The target was the addiction module toxin RelE from Chloroflexota.

Target sequence: MKIELQYRGQKFNIYAIINDDGRCPSIDFLEQVKQNDPASHKSLVNLYTRHADHGPIKNIRKSRLLRGNLLEFKSRQGDRILYFYLPAGKTILTNGFHKGVPAETEYRKAERMREQFLREGENV

Starting binder sequence: GAEDDDDDDDDDDWDDDDDDLGNLDDDDADNEAWAKMMRKFIRQLAKEYANSGADSEESREMIAYFEDYLREYQ

Modelled complex:
């Protein structure tokens, strides 16, 4: 499991997790959103690029703490990208989902990705 | 610490204009809610880094960045 840089900002750099099978759940979700609702896709990309350049988003309707080291960016259409922080100004995108799906399942997926990445990063 | 009912309110009105680039709106209610969330986040992040044994200078600098960012907003 590894991370790949998506955007280099003034305050944070944005990365996406890539699973061992080469899939990138966050980017795959963004691509689906782009096909279904381009305005929502643009909103999510603007949120993470503004975060990267300016720091934490100050509007809790657009980005909020969920629990622990797990947060979200959210579009007005109800699309969400989950993320967590690593040291040295890294913001790590994990997975995304549209409202109406059980959010708790997606939160646990993000937490497992974070835990697996941290375990493997210690070993590699 | 109780887990508040942060039940997601529904998505009320998202219709901000397109994201200001400045983010200088200081609405007192929004500032207080944001500051409360930020304080909670800083505590949880520091606990996570201490638990993982990542007691690096980079972890401390990141926590200090968020604390300083919050302090500028008070």
């Amino acid at each position: 499991m590894k991370i790949e840089l998506q955007y280099r900002g003034q305050k944070f750099n944005i990365y996406a997790i890539i699973n061992d099978d080469g899939r990138c759940p966050s980017i795959d979700f963004l691509e689906q959103v782009k096909q279904n609702d381009p305005a929502s896709h643009k909103s999510l990309v603007n949120l993470y690029t503004r975060h990267a350049d300016h720091g934490p988003i100050k509007n809790i309707r657009k980005s909020r703490l969920l629990r622990g080291n797990l947060l979200e960016f959210k579009s007005r259409q109800g699309d969400r990208i989950l993320y967590f922080y690593l040291p040295a100004g890294k913001t790590i995108l994990t997975n995304g989902f549209h409202k109406g799906v059980p959010a708790e399942t997606e939160y646990r997926k993000a937490e497992r990705m974070r835990e697996q990445f941290l375990r493997e990063g210690e070993n590699v | 610490g109780a887990e508040d009912d942060d039940d997601d309110d529904d998505d009320d009105d998202w219709d901000d204009d397109d994201d200001d680039l400045g983010n200088l709106d200081d609405d007192d209610a929004d500032n207080e809610a944001w500051a409360k969330m930020m304080r909670k986040f800083i505590r949880q992040l520091a606990k996570e880094y201490a638990n993982s044994g990542a007691d690096s200078e980079e972890s401390r600098e990141m926590i200090a960045y968020f604390e300083d960012y919050l302090r500028e907003y008070q």

All structures and binding outcomes described here were predicted by computer rather than measured.

The first mutant, W34K/Q44M/Y69Q, was compared with the reference, meaning the best design so far, here the starting binder. In helix 2, W34 had hydrogen-bonded to the backbone of target I57 and lain against K58 and I60, while Q44 had hydrogen-bonded to the backbone of target G68. Y69, in helix 3, had rested on target P56. The mutant looked like a worse binder in the prediction and could not be placed reliably on the target. Losing the large tryptophan ring was a plausible cause, though the replacements were not separated.

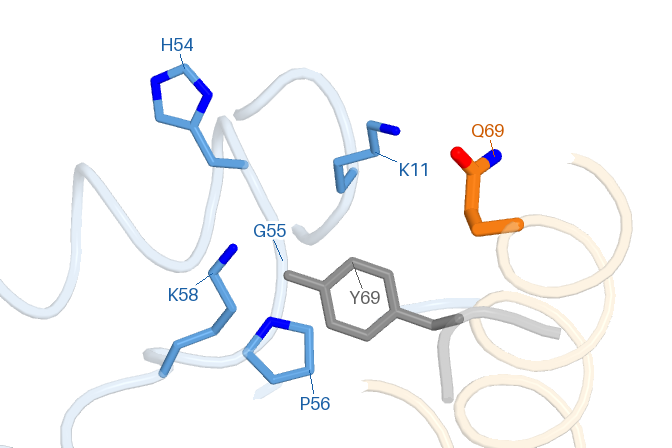
Y69Q, overlaid on the earlier pose, near target K11, P56 and K58, with the old side chain gray, the new one orange and target residues blue. Each close-up shows one of several predicted models, with close polar atoms joined by dashes; the description keeps to bonds found in a majority of the models.

D16E/D20T/S59V changed two loop aspartates with no lasting target contact and a helix 3 serine that grazed target P87. Predicted affinity held steady. The binder shifted and E16 brushed target R76, but T20 and V59 stayed clear, suggesting that all three were peripheral in this design.

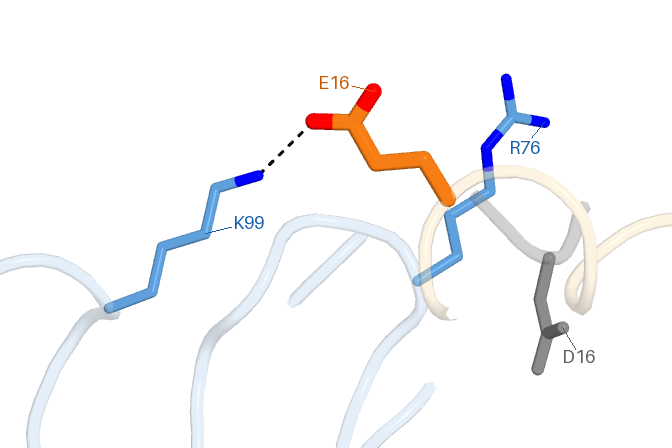
D16E near target R76 and K99, with the old binder overlaid on the new pose.

L45P replaced a helix 2 leucine that had leaned on target N69. The complex was predicted to form less readily, and no dependable pose emerged. Proline lacks the backbone NH needed for helical hydrogen bonding, so it probably distorted this interface helix.

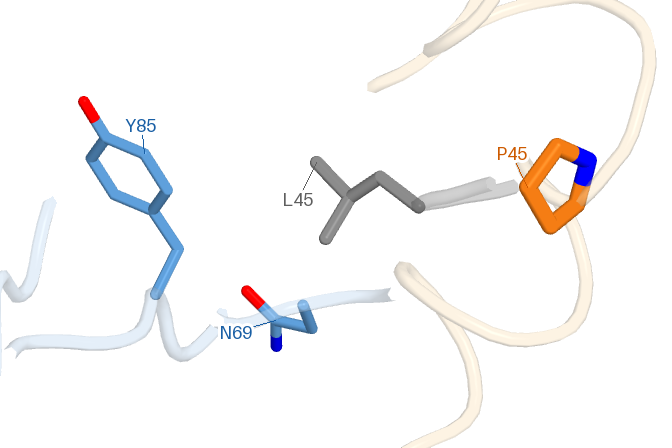
L45P, overlaid on the earlier pose, near target N69 and Y85.

Y69W enlarged the binder's ring over target P56. Relative to the reference, it did not alter the predicted association. W69 covered target K11 and G55 as well as P56, while the pose shifted and binder F41 traded target L71 for N69. Extra aromatic surface apparently brought no net benefit here.

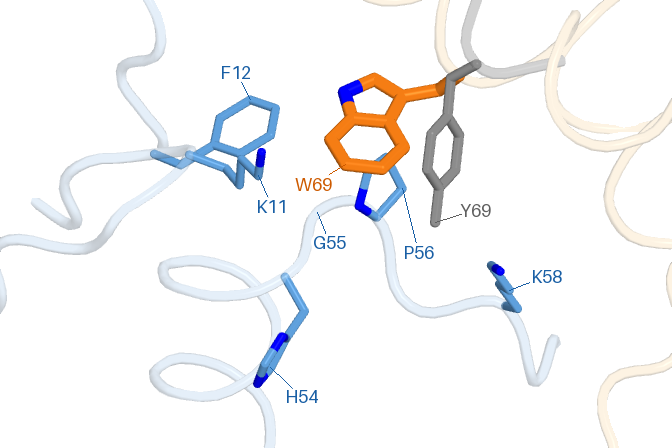
Y69W near target K11, G55, P56 and K58.

L21K/F41A changed a loop leucine with no regular target contact and the helix 2 phenylalanine that had sat against target L65, L71 and Y85. With these replacements, the binder was expected to bind worse. Its position on the target became uncertain. F41A was the likelier cause, since a methyl group could hardly cover that hydrophobic strand surface as the ring had.

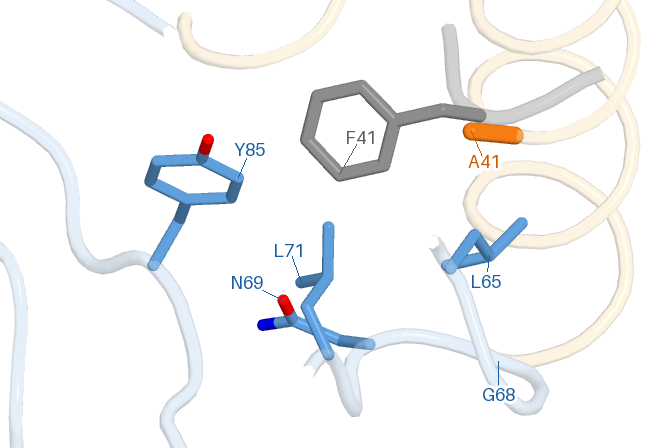
F41A near target L65, L71 and Y85.

Y69E put an acid in place of the binder tyrosine on target P56. This mutant looked like a better binder in the prediction and became the reference. E69 still lay against P56 and added a salt bridge to target K58. As the pose adjusted, binder E48 hydrogen-bonded to target N69. The glutamate probably suited this loop because its methylenes could rest on the proline while its charged tip reached the lysine.

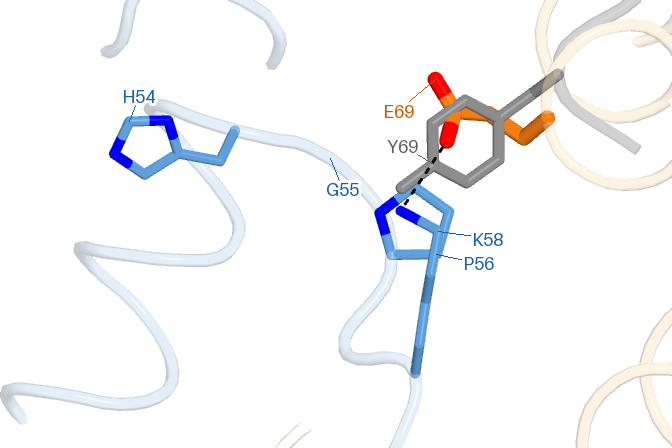
Y69E near target G55, P56 and K58.

Q44N/S52R altered helix 2, where Q44 had hydrogen-bonded to the backbone of target G68 and S52 had made no sustained contact. Predicted affinity rose, and both replacements were carried forward. The shorter N44 kept the hydrogen bond. R52 lay against target L118, although it also came near the like-charged R114, and some packing elsewhere was lost as the binder moved. Its reach to this target helix may have helped, but neither replacement was tried alone.

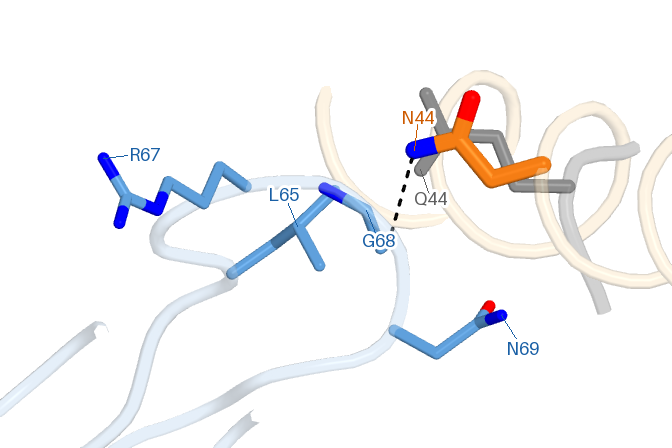
Q44N near target L65, G68 and N69.

D9E/N31R changed a loop residue and a helix 2 residue, neither consistently touching the target. The complex was predicted to form more readily, so this mutant became the reference. Neither new side chain engaged the target. The pose shifted and binder D10 gained a salt bridge to target K74, so any benefit seemed indirect.

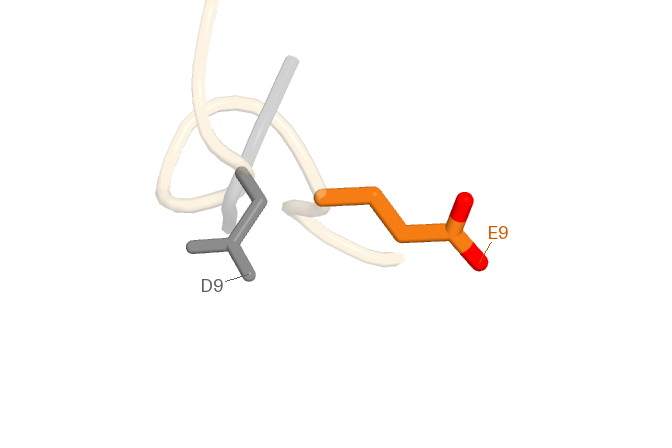
D9E, with the old binder overlaid on the new pose and no target residue near enough to draw.

R52L/M62Y replaced binder R52, which by now lay against target L118 and formed a salt bridge with E122, and helix 3 M62, which had stretched along target Y85, L86 and P87. Relative to the reference, the pair greatly weakened the predicted association. L52 lost hold of the target. Y62 kept the methionine's partners and added hydrogen bonds to the backbone of target Y85 and L86, but the binder shifted. The lost arginine contacts or the stiffer, bulkier ring could have been responsible.

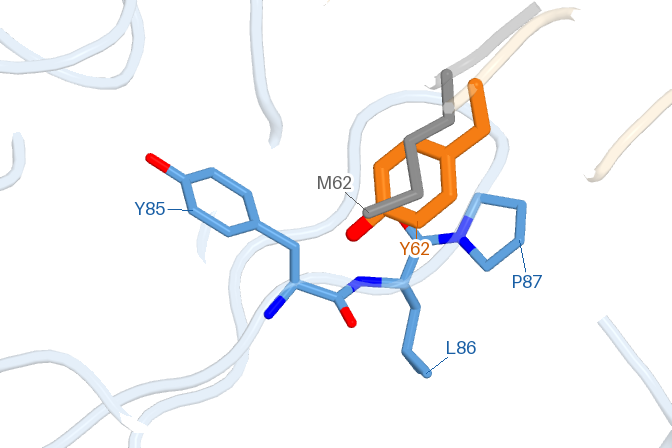
M62Y near target Y85, L86 and P87.

D16M/F66I removed binder D16, now salt-bridged to target K62, and helix 3 F66, which had nestled against target F12, P56 and Y85. The mutant was expected to bind far worse. M16 made no lasting contact, I66 retained only Y85, and binder Y65 slipped off target P56. The shorter, branched isoleucine probably could not span the patch that the phenyl ring had covered.

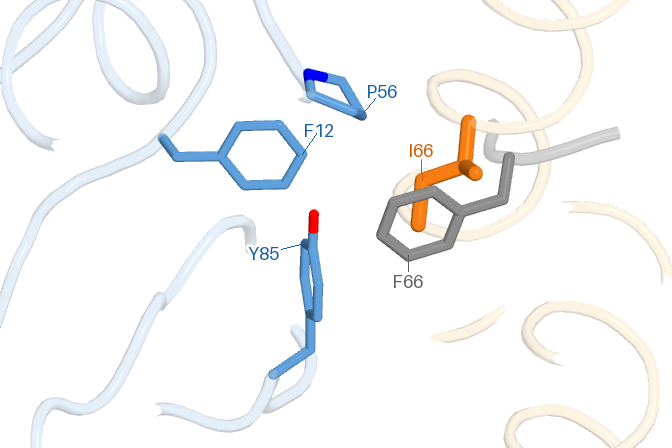
F66I near target F12, P56 and Y85.

D11P changed a binder loop aspartate with no persistent target contact. In the prediction, it looked like neither a better nor a worse binder. P11 also stayed away from the target, and the salt bridge between binder D10 and target K74 disappeared, apparently at little cost. Proline was presumably easier to accommodate in a loop than within helix 2.

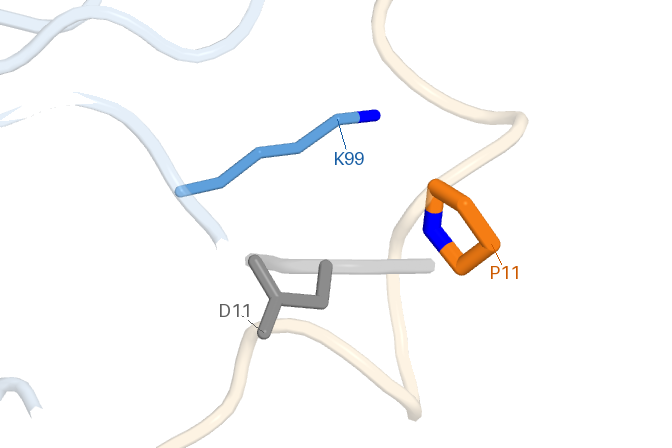
D11P near target K99, with the old binder overlaid on the new pose.

W14Y/N44R replaced the loop tryptophan that had leaned on target R61 and the asparagine hydrogen-bonded to target G68. Predicted affinity was about unchanged. Y14 let go of the target, whereas R44 lay along target L65 and G68 and hydrogen-bonded to the backbone of L66 and G68. Gains and losses may have cancelled. Backbone carbonyls can accept hydrogen bonds from glutamine, asparagine or arginine, which would explain the latitude at binder position 44.

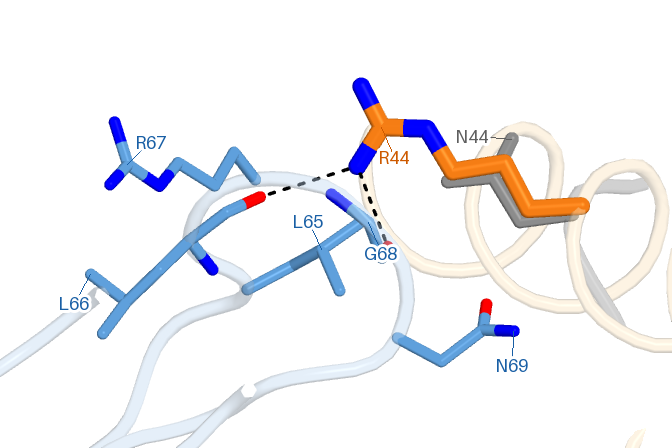
N44R near target L65, L66 and G68.

D16W/D30S removed the binder's salt bridges from D16 to target K62 and from helix 2 D30 to target R61. The complex was predicted to form about as readily. W16 settled against target K62 and R76, while S30 made no regular contact. Either the ring compensated or these bridges contributed little. This also pointed to F66I as the likelier problem in D16M/F66I.

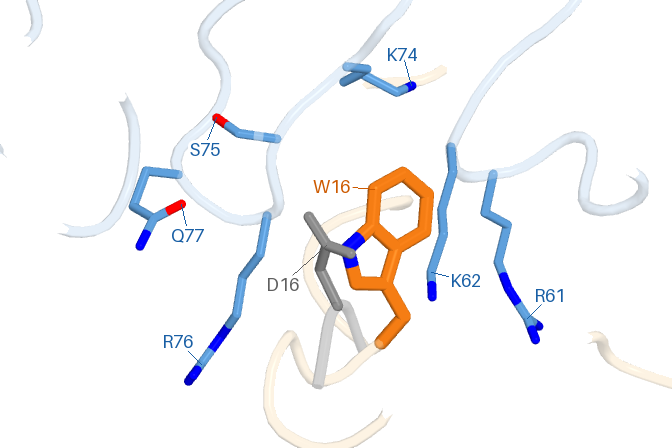
D16W near target R61, K62 and R76.

E69D/Y73K changed helix 3, where E69 had rested on target P56 and paired with K58, and Y73 had lain against the same lysine. The replacements weakened the predicted association. D69 still touched P56 but lost the salt bridge, probably because it was a methylene shorter. K73 made hydrogen bonds with this target loop, yet placed a positive charge beside K58. Either replacement could have hurt.

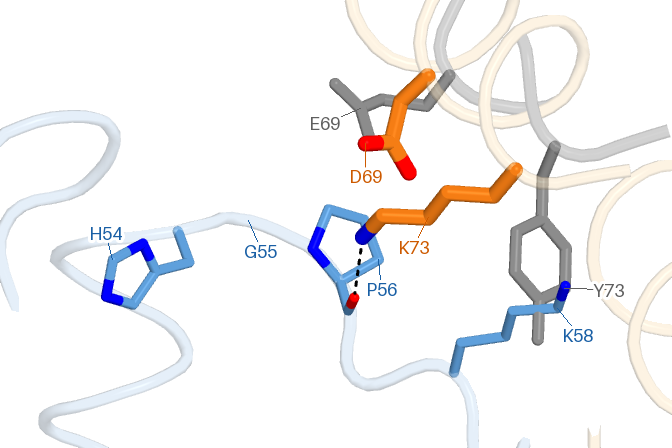
E69D and Y73K near target G55, P56 and K58.

W14Y/E58M/Y65I involved binder W14, which had rested on target R61, E58, which had skimmed target P87, and Y65, which had covered target F12 and P56. This mutant was expected to bind worse. Y14 lost contact, M58 only grazed target P87 and A88, and I65 kept F12 but not P56. Binder R52 also lost its bridge to target E122. Since W14Y had been tolerated earlier, the missing ring at helix 3 position 65 was a reasonable suspect.

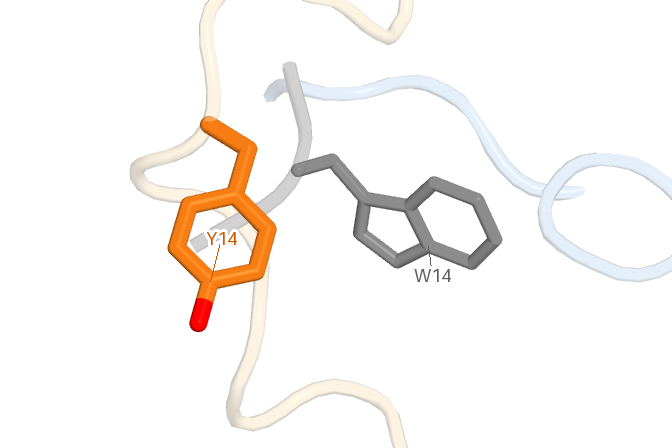
W14Y, with the old binder overlaid on the new pose and no target residue within drawing range.

D8Y/L24Q/L45N replaced helix 1 D8, which had no regular partner, loop L24, which had brushed target K58, and L45, whose backbone had hydrogen-bonded to target N69. The mutant looked about equal to the reference in predicted binding. Y8 and Q24 stayed off the target, and N45 hydrogen-bonded to target N69, while binder E48 lost its bond to that residue. Position 45 thus seemed not to need leucine, consistent with proline having disturbed the backbone.

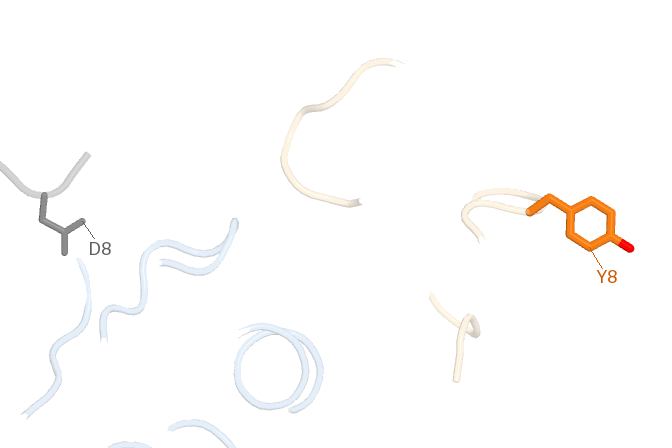
D8Y, with the old binder overlaid on the new pose and no target residue close enough to show.

F66W enlarged the binder ring that had sat against target F12, P56 and Y85. Predicted affinity fell sharply. W66 touched the same residues, so its contacts alone did not explain the drop. However, binder F41 lost target L71 and binder D10 lost target K74, and the larger ring may have crowded the hydrophobic core. Together with D16M/F66I, this suggested a site closely fitted to phenylalanine.

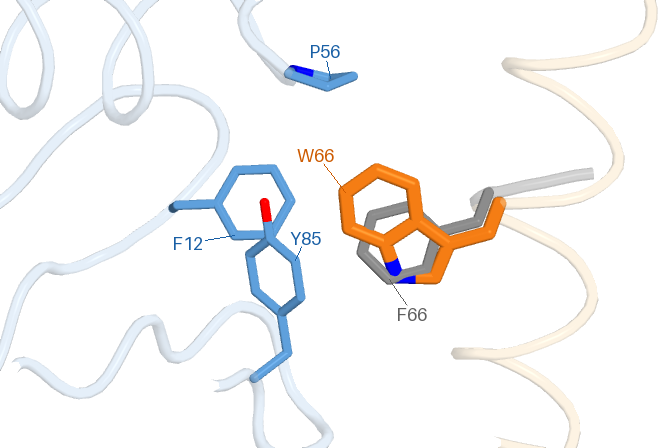
F66W near target F12, P56 and Y85.

W14Y/K40R/A54D changed binder W14, on target R61, helix 2 K40, on target L65, and loop A54, which had no lasting contact. The complex was predicted to form more readily, and all three replacements entered the reference. R40 still lay against L65, neither Y14 nor D54 held the target, and the shifted pose lost the bridge from binder R52 to target E122. The contacts did not account for the gain, and W14Y had also appeared in mutants with level or poorer predictions.

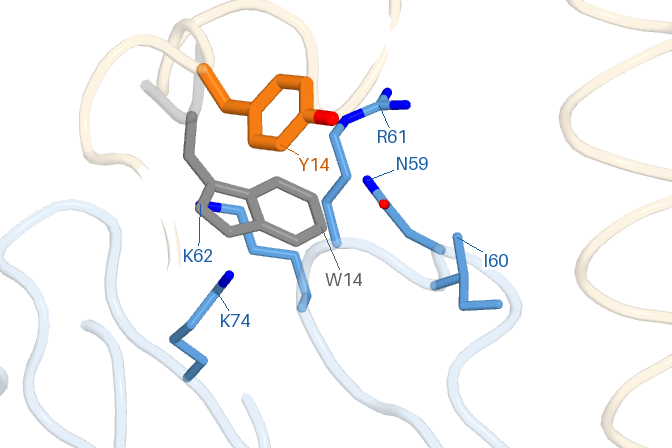
W14Y near target I60, R61 and K62.

D4E/D8P/D12E replaced two helix 1 aspartates and one in a loop, none in sustained contact with the target. Relative to the reference, they left the predicted association about the same. The pose moved, but the new residues also stayed clear of the target, which probably explained the tolerance.

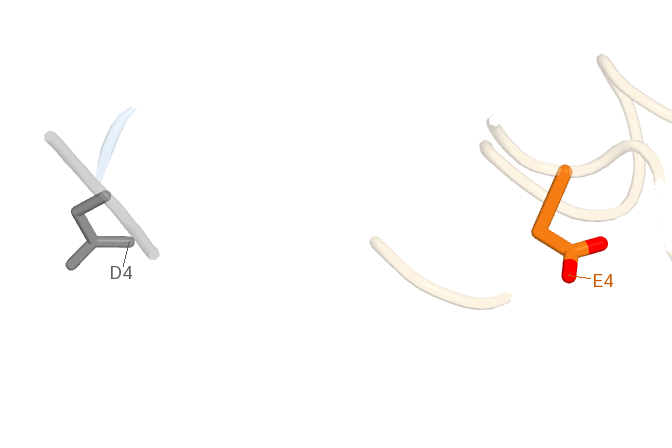
D4E, with the old binder overlaid on the new pose and no target residue near enough to include.

The best design overall carried D9E/W14Y/N31R/K40R/Q44N/S52R/A54D/Y69E. It was predicted to bind far better than the starting binder, with a confidently modelled interface.

Final binder sequence: GAEDDDDDEDDDDYDDDDDDLGNLDDDDADREAWAKMMRRFIRNLAKEYANRGDDSEESREMIAYFEDELREYQ

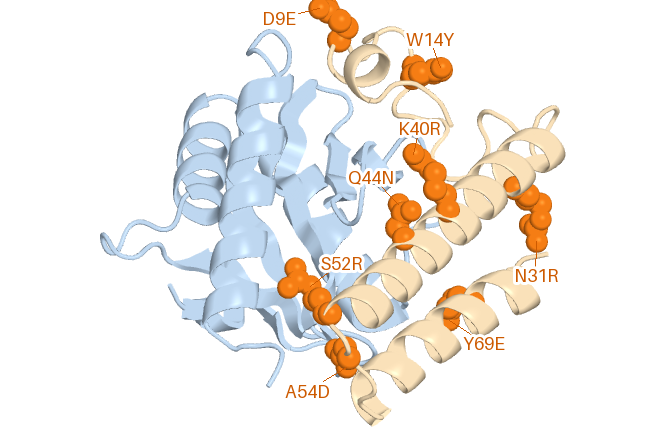
The whole final complex, with the target pale blue, the binder pale orange and side chains that differ from the start as orange spheres.

The predictions favored a hydrophobic core presented by binder helices 2 and 3. Binder M37 and F41 covered the target strands around L65, M62 lay along target Y85 to P87, and Y65 and F66 met target F12 and P56. Phenylalanine was preferred at 66 and probably at 41. Binder W34 and Y73 added rings against target K58, though neither was tested alone.

Around this core, the predictions favored polar side chains with suitable reach. The clearest case was glutamate at binder position 69, long enough to pair with target K58. A hydrogen-bond donor at 44 suited the backbone of target G68, binder E48 engaged target N69 and R114, and arginine at 52 accompanied better predictions, although its partners varied.

The predictions argued against proline at binder position 45 and tryptophan at 66. With less certainty, they also disfavored losing the rings at 34, 41, 65 or 66, and the pairs R52L/M62Y and E69D/Y73K. The acidic N-terminal stretch tolerated many replacements, and added contacts alone did not reliably improve predicted binding.